# Mutations in a minibinder against an Agricanvirus virion structural protein

Target, a virion structural protein from Agricanvirus: MTILNQPSAQIIVDQINLDNNLAIQSDQINFGVPTPVTGAGQRDTDIPVIAVADKGYVGSNIVNLDRLQIAKLFFGIVPELTVDSPSTTKDLLAALNNLYGLQVAASEVADNPIDNGNVDEDGRIKHDIVFNNSLVYEGTLSVLLGTGVVEPVILTESGSWLTTEDGHPLKIESAA

Starting minibinder: DVEIELHAFKDGDNLFIRLILNKPDGIMVRFWPLQLDDDDIEVDDDGRRRIRFRVEVVDKDGNEYEADGVYEYDDDN

Co-folded model of the target and the binder:
């Protein structure tokens, strides 16, 4: 299982270490710009990995992996974030990270201005968080900006449990 | 009073697990994407496939919560 409550670079380092039985530290490598790839047998993204000079490793390589589609991660959830007087996307990230156990950095998203006139039927401001430079996340997360109520409600149009493609329901075990 | 909801759904080789902790002082949601391989999948006596998982979360007050789940499916469908 992937731990998301850590910086994106550390998520990739952990995966590299797991897949290769290594103990690389995050200060020993840097990552280049993620690049979408297509093709049979390939994951959706290539990420350059470059050794940091004089930290115990040399050279470079490419990691091929699937990034997490943020809309799939948040399927059936419309986040409502409460932030005092936000101006741009980056002002929302602390609330997002706290509520959902993430460590999204400002560098991973487009820092777009918030349009206070872009409201839903209830008058809540709508804003899109666009992941345009993330090692881990891809896509757009639509959020609602509240004024004093934190309500990260699962809002699905269908409101039903997800099943496999053959219709098997999920079992839920609770502590008795 | 604390309510715990555990959701899981499968998309190809990925199982998306999430826990919703609904407390009087607020809601907390946590995610665990799991990339499946053959070692994660159990096959029962009837040929059905199972994925067992356990998730743990710590709230802002330091209280620990855990939940166990089972995702069952048929192969080739």
């Amino acid at each position: 299982m992937t731990i998301l409550n850590q910086p994106s670079a550390q998520i990739i380092v952990d995966q590299i270490n797991l897949d290769n039985n290594l103990a690389i530290q995050s200060d020993q490598i840097n990552f280049g710009v993620p690049t979408p790839v297509t093709g049979a047998g390939q994951r959706d993204t290539d990420i350059p990995v470059i050794a940091v000079a004089d930290k115990g490793y040399v050279g470079s390589n490419i990691v091929n992996l699937d990034r997490l589609q943020i809309a799939k991660l948040f399927f059936g959830i419309v986040p409502e974030l409460t932030v005092d007087s936000p101006s741009t996307t980056k002002d929302l990230l602390a609330a997002l990270n706290n509520l959902y156990g993430l460590q999204v950095a400002a560098s991973e998203v487009a820092d777009n201005p918030i349009d206070n006139g872009n409201v839903d039927e209830d008058g809540r401001i709508k804003h899109d968080i666009v992941f345009n430079n993330s090692l881990v996340y891809e896509g757009t997360l639509s959020v609602l900006l509240g004024t004093g109520v934190v309500e990260p409600v699962i809002l699905t149009e269908s409101g039903s449990w997800l099943t496999t493609e053959d219709g098997h329901p999920l079992k839920i075990e609770s502590a008795a | 009073d604390v309510e715990i909801e555990l959701h899981a759904f499968k998309d190809g080789d990925n199982l998306f697990i999430r826990l919703i902790l609904n407390k009087p002082d607020g809601i907390m949601v946590r995610f665990w994407p799991l990339q499946l391989d053959d070692d994660d999948i159990e096959v029962d006596d009837d040929g059905r496939r199972r994925i067992r998982f356990r998730v743990e979360v710590v709230d802002k007050d330091g209280n620990e919560y855990e939940a166990d789940g089972v995702y069952e499916y048929d192969d080739d469908n």

All structures and binding outcomes here are predictions, with no experimental measurement behind them.

## A8->M and I17->M

The starting design served as the baseline. Its A8, in strand 1, lay against target L170, while I17, in strand 2, only grazed target M1. With methionine at both positions, the mutant ranked lower and had no reliable modelled pose. The longer side chain may have crowded L170, although either mutation could have been responsible.

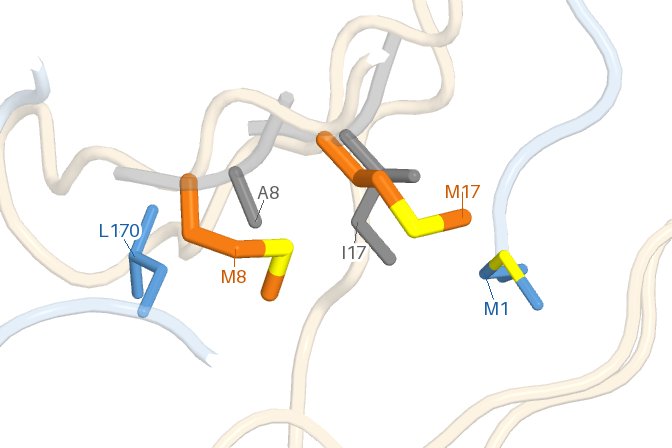
A8->M and I17->M on the baseline pose near target M1 and L170, with old side chains gray, new ones orange and target residues blue. In every panel, a dashed line is a polar contact in that particular model; the text goes by what most predictions agree on, which may be fewer bonds.

## E72->T

Binder E72, in strand 6, rested against target K171 and formed a salt bridge with it. Threonine here lowered the ranking, and the binder's placement became uncertain. Being short and neutral, it probably could not replace the charge pairing.

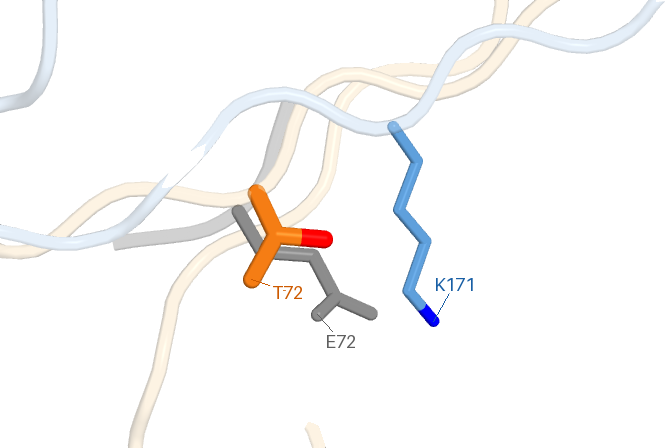
E72->T, overlaid on the baseline pose beside target K171.

## R30->F and L34->V

In binder strand 3, R30 hydrogen-bonded to the backbone of target N98 and L99 and lay against Y100 and G101, while L34 contacted target M1. The double mutant ranked below the baseline, without a dependable pose. Phenylalanine cannot donate side-chain hydrogen bonds and valine has less reach than leucine, so either change may have mattered.

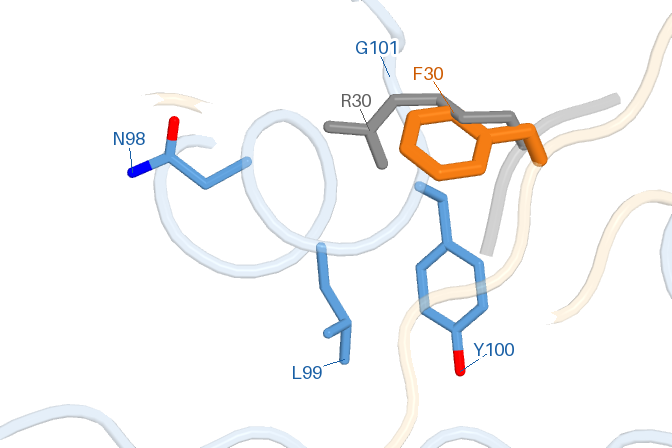
R30->F on the baseline pose, with target N98, L99, Y100 and G101.

## V70->A and Y71->T

Both mutations shortened side chains in binder strand 6, where V70 brushed target K171 and E173, and Y71 packed against T164 and L170. The ranking fell, and no convincing complex emerged. Loss of the broad aromatic surface was a plausible cause, though it was not tested alone.

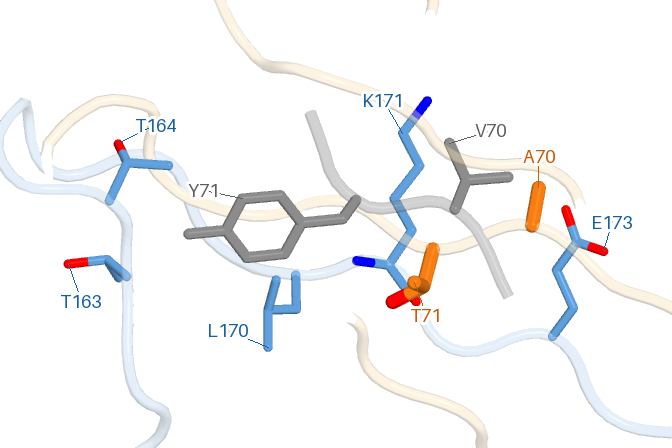
V70->A and Y71->T on the baseline pose, near target T163, T164, L170, K171 and E173.

## R30->W and Q35->H

This mutant replaced binder R30, with its bonds to the target's N98 and L99 backbone, and the nearby Q35, which hydrogen-bonded to target R43. It ranked lower and could not be placed with confidence. The rigid rings may have been unable to reproduce the bonding geometry of the flexible originals.

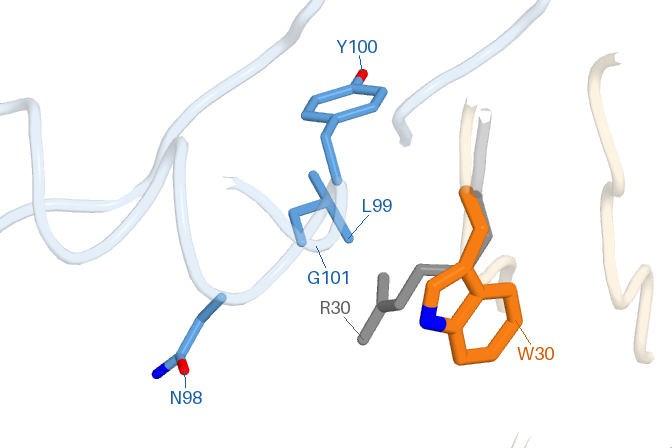
R30->W, superposed on the baseline pose beside target N98 through G101.

## H7->L and D68->K

Binder H7, in strand 1, made only glancing contact with target I154, as did D68, in strand 6, with target E173. Together the mutations gave a lower rank and an unresolved binding mode. The contacts did not explain this, since leucine near isoleucine and lysine near glutamate would ordinarily be compatible.

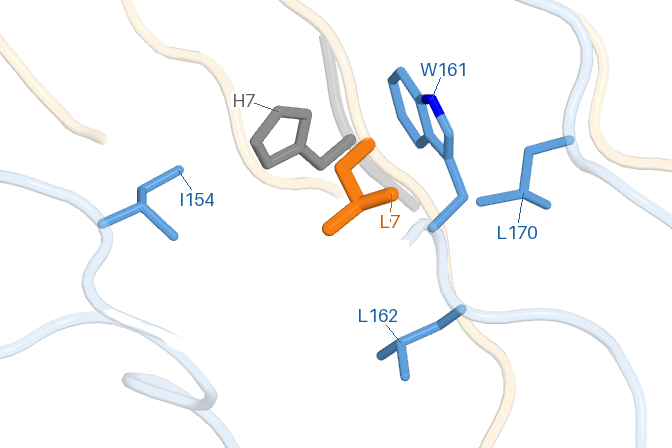
H7->L on the baseline pose, among target I154, W161, L162 and L170.

## L34->W and F53->S

Binder L34 leaned on target M1, whereas F53, in strand 5, had no consistent contact with the target. The baseline again ranked higher, and the mutant's pose was doubtful. Tryptophan may have fitted poorly beside M1, or exchanging phenylalanine for a small polar residue may have weakened the binder's own fold.

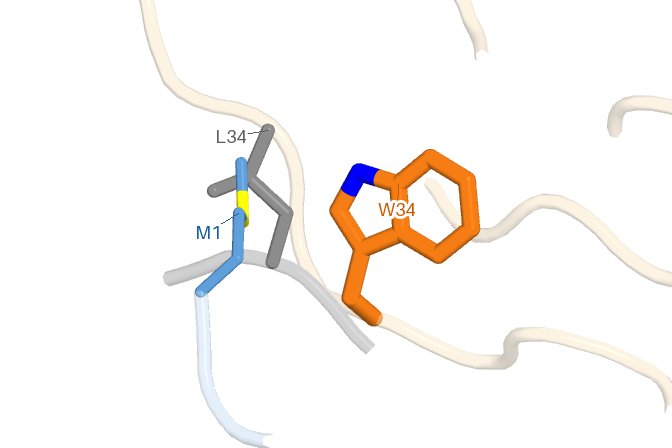
L34->W beside target M1.

## R30->E

Here binder R30, which bonded to the target backbone at N98 and L99, was mutated alone. The charge reversal ranked lower and left no trustworthy pose. Glutamate cannot donate hydrogen bonds to backbone carbonyls, which suggested that the starting arrangement relied on those made by arginine.

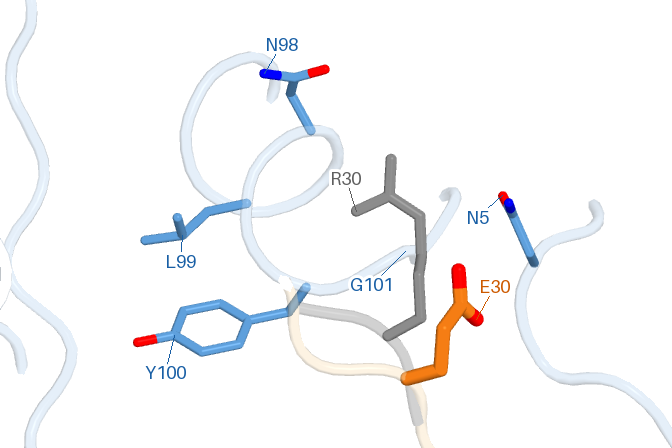
R30->E with target N5, N98, L99, Y100 and G101.

## R30->F and D68->E

Phenylalanine again replaced binder R30 beside target N98 through G101, now paired with a conservative lengthening of D68, which scarcely reached target E173. This combination also ranked lower, with no well-defined complex. Loss of arginine's hydrogen bonds was the likelier explanation, although D68->E could not be excluded.

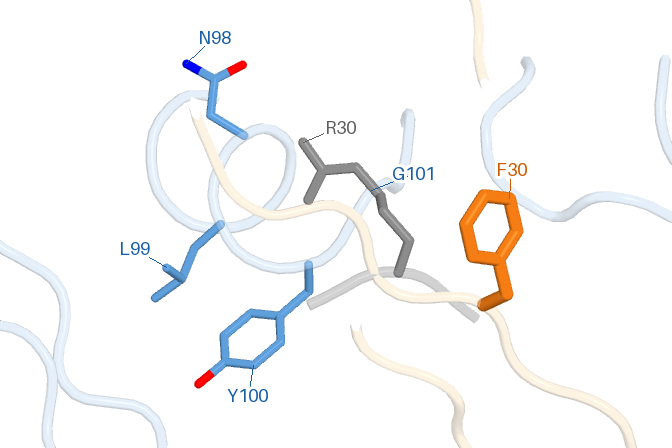
R30->F alongside target N98 through G101.

## I20->R

Binder I20, in strand 2, made a hydrophobic contact with target I154. With arginine there, the design dropped in rank and lacked a credible pose. A long, charged side chain was probably a poor partner for this nonpolar surface.

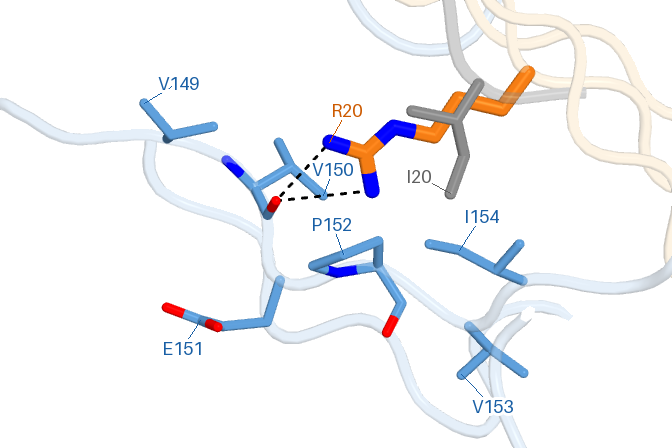
I20->R near target V149 through I154.

## A8->S

This mutation added a hydroxyl to binder A8, whose methyl group touched target L170. Small as it was, the change ranked lower and made the placement unreliable. Taken with the methionine mutant, it hinted that the starting pose preferred a residue both small and nonpolar here.

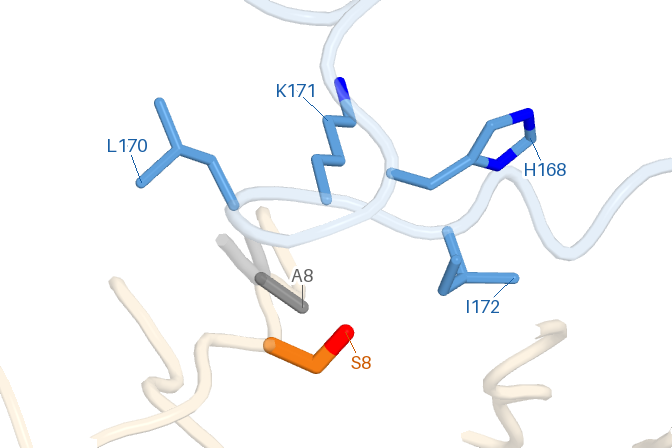
A8->S near target H168, L170, K171 and I172.

## F31->M and G69->H

Binder F31, in strand 3, sat among target L73, F74, I77 and Y100, while G69, in strand 6, was in marginal contact with target E173. A lower ranking followed, with no firm pose. Methionine may have filled the hydrophobic patch less well than a flat ring, but adding a side chain at G69 could also have been disruptive.

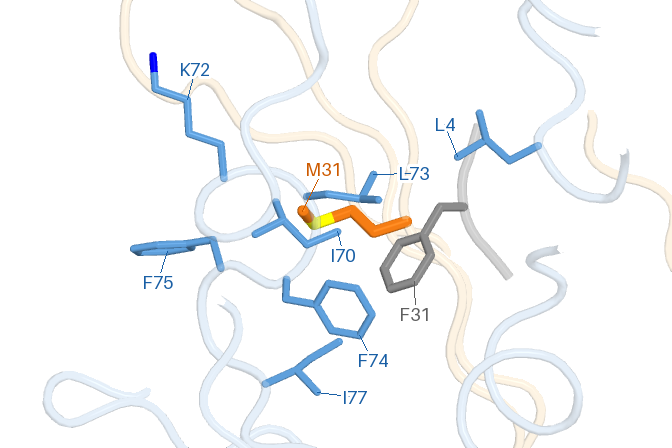
F31->M on the baseline pose, with target L4, I70, K72, L73, F74, F75 and I77.

## P33->L

Binder P33, in strand 3, nestled against target T2, L4 and L68. The leucine mutant ranked far higher and became the new baseline.

L33 kept the L68 contact and formed a backbone-to-backbone hydrogen bond with target T2. As the pose shifted, binder F31 gained a similar bond with L4 and a contact with L102, and W32 came to rest on T2. In exchange, binder V29 and R30 lost their hydrogen bonds to target L99, and I27 left P152. Proline has no backbone NH, so replacing it probably freed strand 3 to pair with the target's N-terminal segment, much as strands pair in a β-sheet.

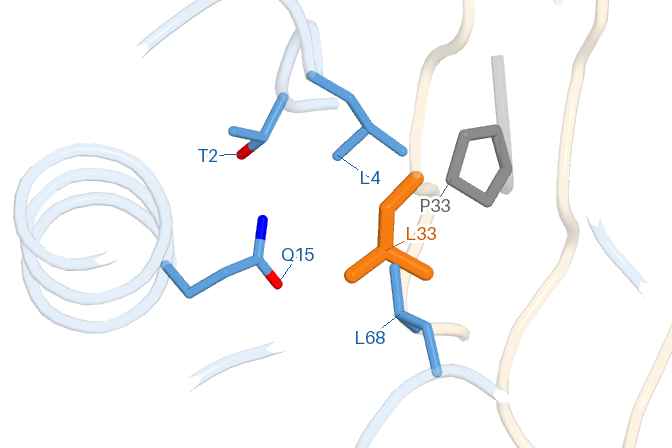
P33->L with target T2, L4, Q15 and L68.

## F9->L and R30->A

In the baseline carrying L33, binder F9, in strand 1, contacted target K72, and R30 lay against G101. This pair of mutations ranked higher, and both were carried forward.

The pose moved again. L9 contacted both K72 and F75, while A30 just skimmed target N5. Binder H7 and R18 also settled against F75, and the V29 backbone gained a hydrogen bond to N5. Having already lost its bond to L99, arginine may have become dispensable, and smaller side chains may have allowed a closer fit. Neither mutation could be credited separately.

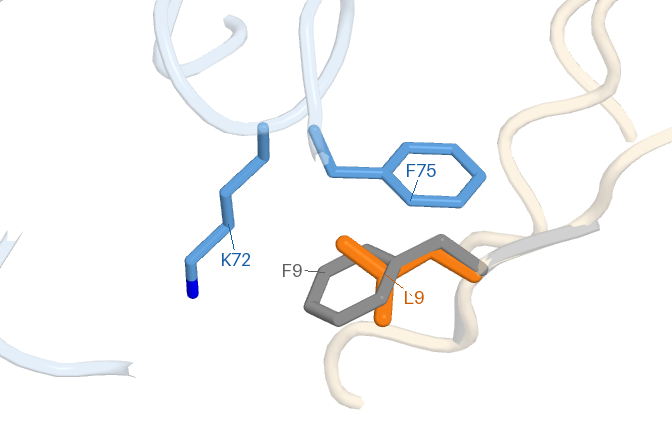
F9->L beside target K72 and F75, with the old binder laid onto the new pose.

## R54->M

Binder R54, in strand 5, made only fleeting contact with target M1. The methionine mutant ranked about level with the baseline and was not retained. Although the pose shifted, M54 was equally peripheral to M1, suggesting that this side chain contributed little.

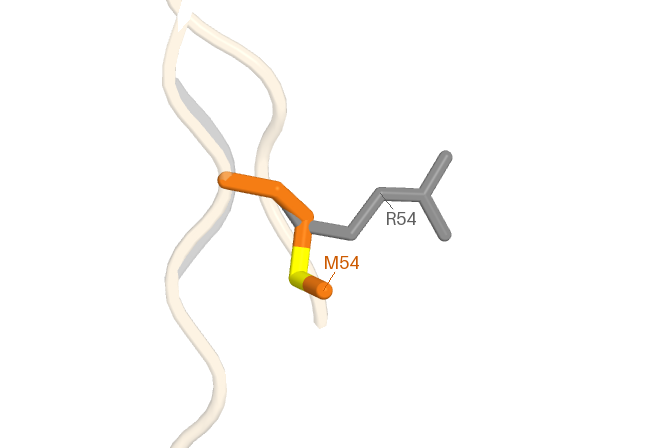
R54->M, with the old binder laid onto the new pose and no target residue close enough to draw.

## The final design and the target's preferences

The best design combined P33->L, F9->L and R30->A. It ranked far higher than the starting design, and its interface was predicted with confidence.

Final minibinder: DVEIELHALKDGDNLFIRLILNKPDGIMVAFWLLQLDDDDIEVDDDGRRRIRFRVEVVDKDGNEYEADGVYEYDDDN

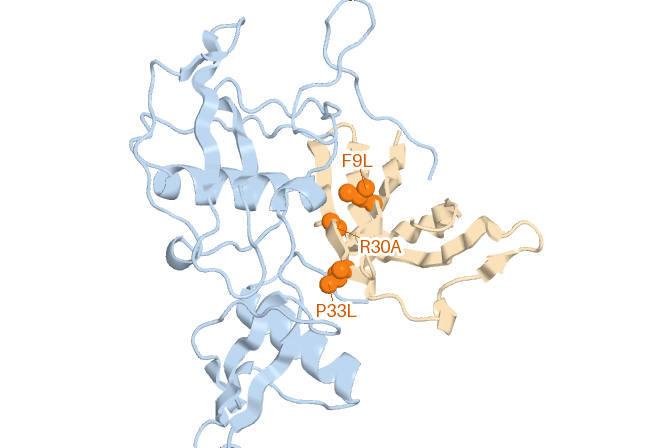
The final complex, with the target pale blue, the binder pale orange and the side chains that differ from the start as orange spheres.

Above all, the predictions favored a binder strand able to pair with the target's N-terminus, through backbone bonds from L33 to T2 and from F31 to L4, supplemented by bonds from V29 and F31 to N5. Position 33 suited a hydrophobic residue with a free NH, lying against target L4 and L68. The aromatic F31 occupied the patch formed by target L4, L73, F74, Y100 and L102, and V29 also touched Y100. Binder W32 covered target M1 through I3, while the nonpolar L34 and V55 met M1.

Next to this strand, the modelled interface placed binder H7 and L9 against target F75, and the hydrophobic F16 against L68, K72 and L73. Polar partners completed it: binder D11 formed a salt bridge with K72, R18 hydrogen-bonded to the L73 and F75 backbone, and Q35 bonded to Q15. Most of these roles were inferred from the structure and not tested by single mutations.

The predictions argued most clearly against proline at binder position 33. Aromatic or acidic residues at 30, serine at 8, arginine at 20 and threonine at 72 also fared poorly, but only the starting pose was tested with them, and the final interface no longer relied on the original contacts at those positions. In the final arrangement, the predictions favored an unobstructed strand backbone backed by hydrophobic side chains, with a small residue sufficing at position 30.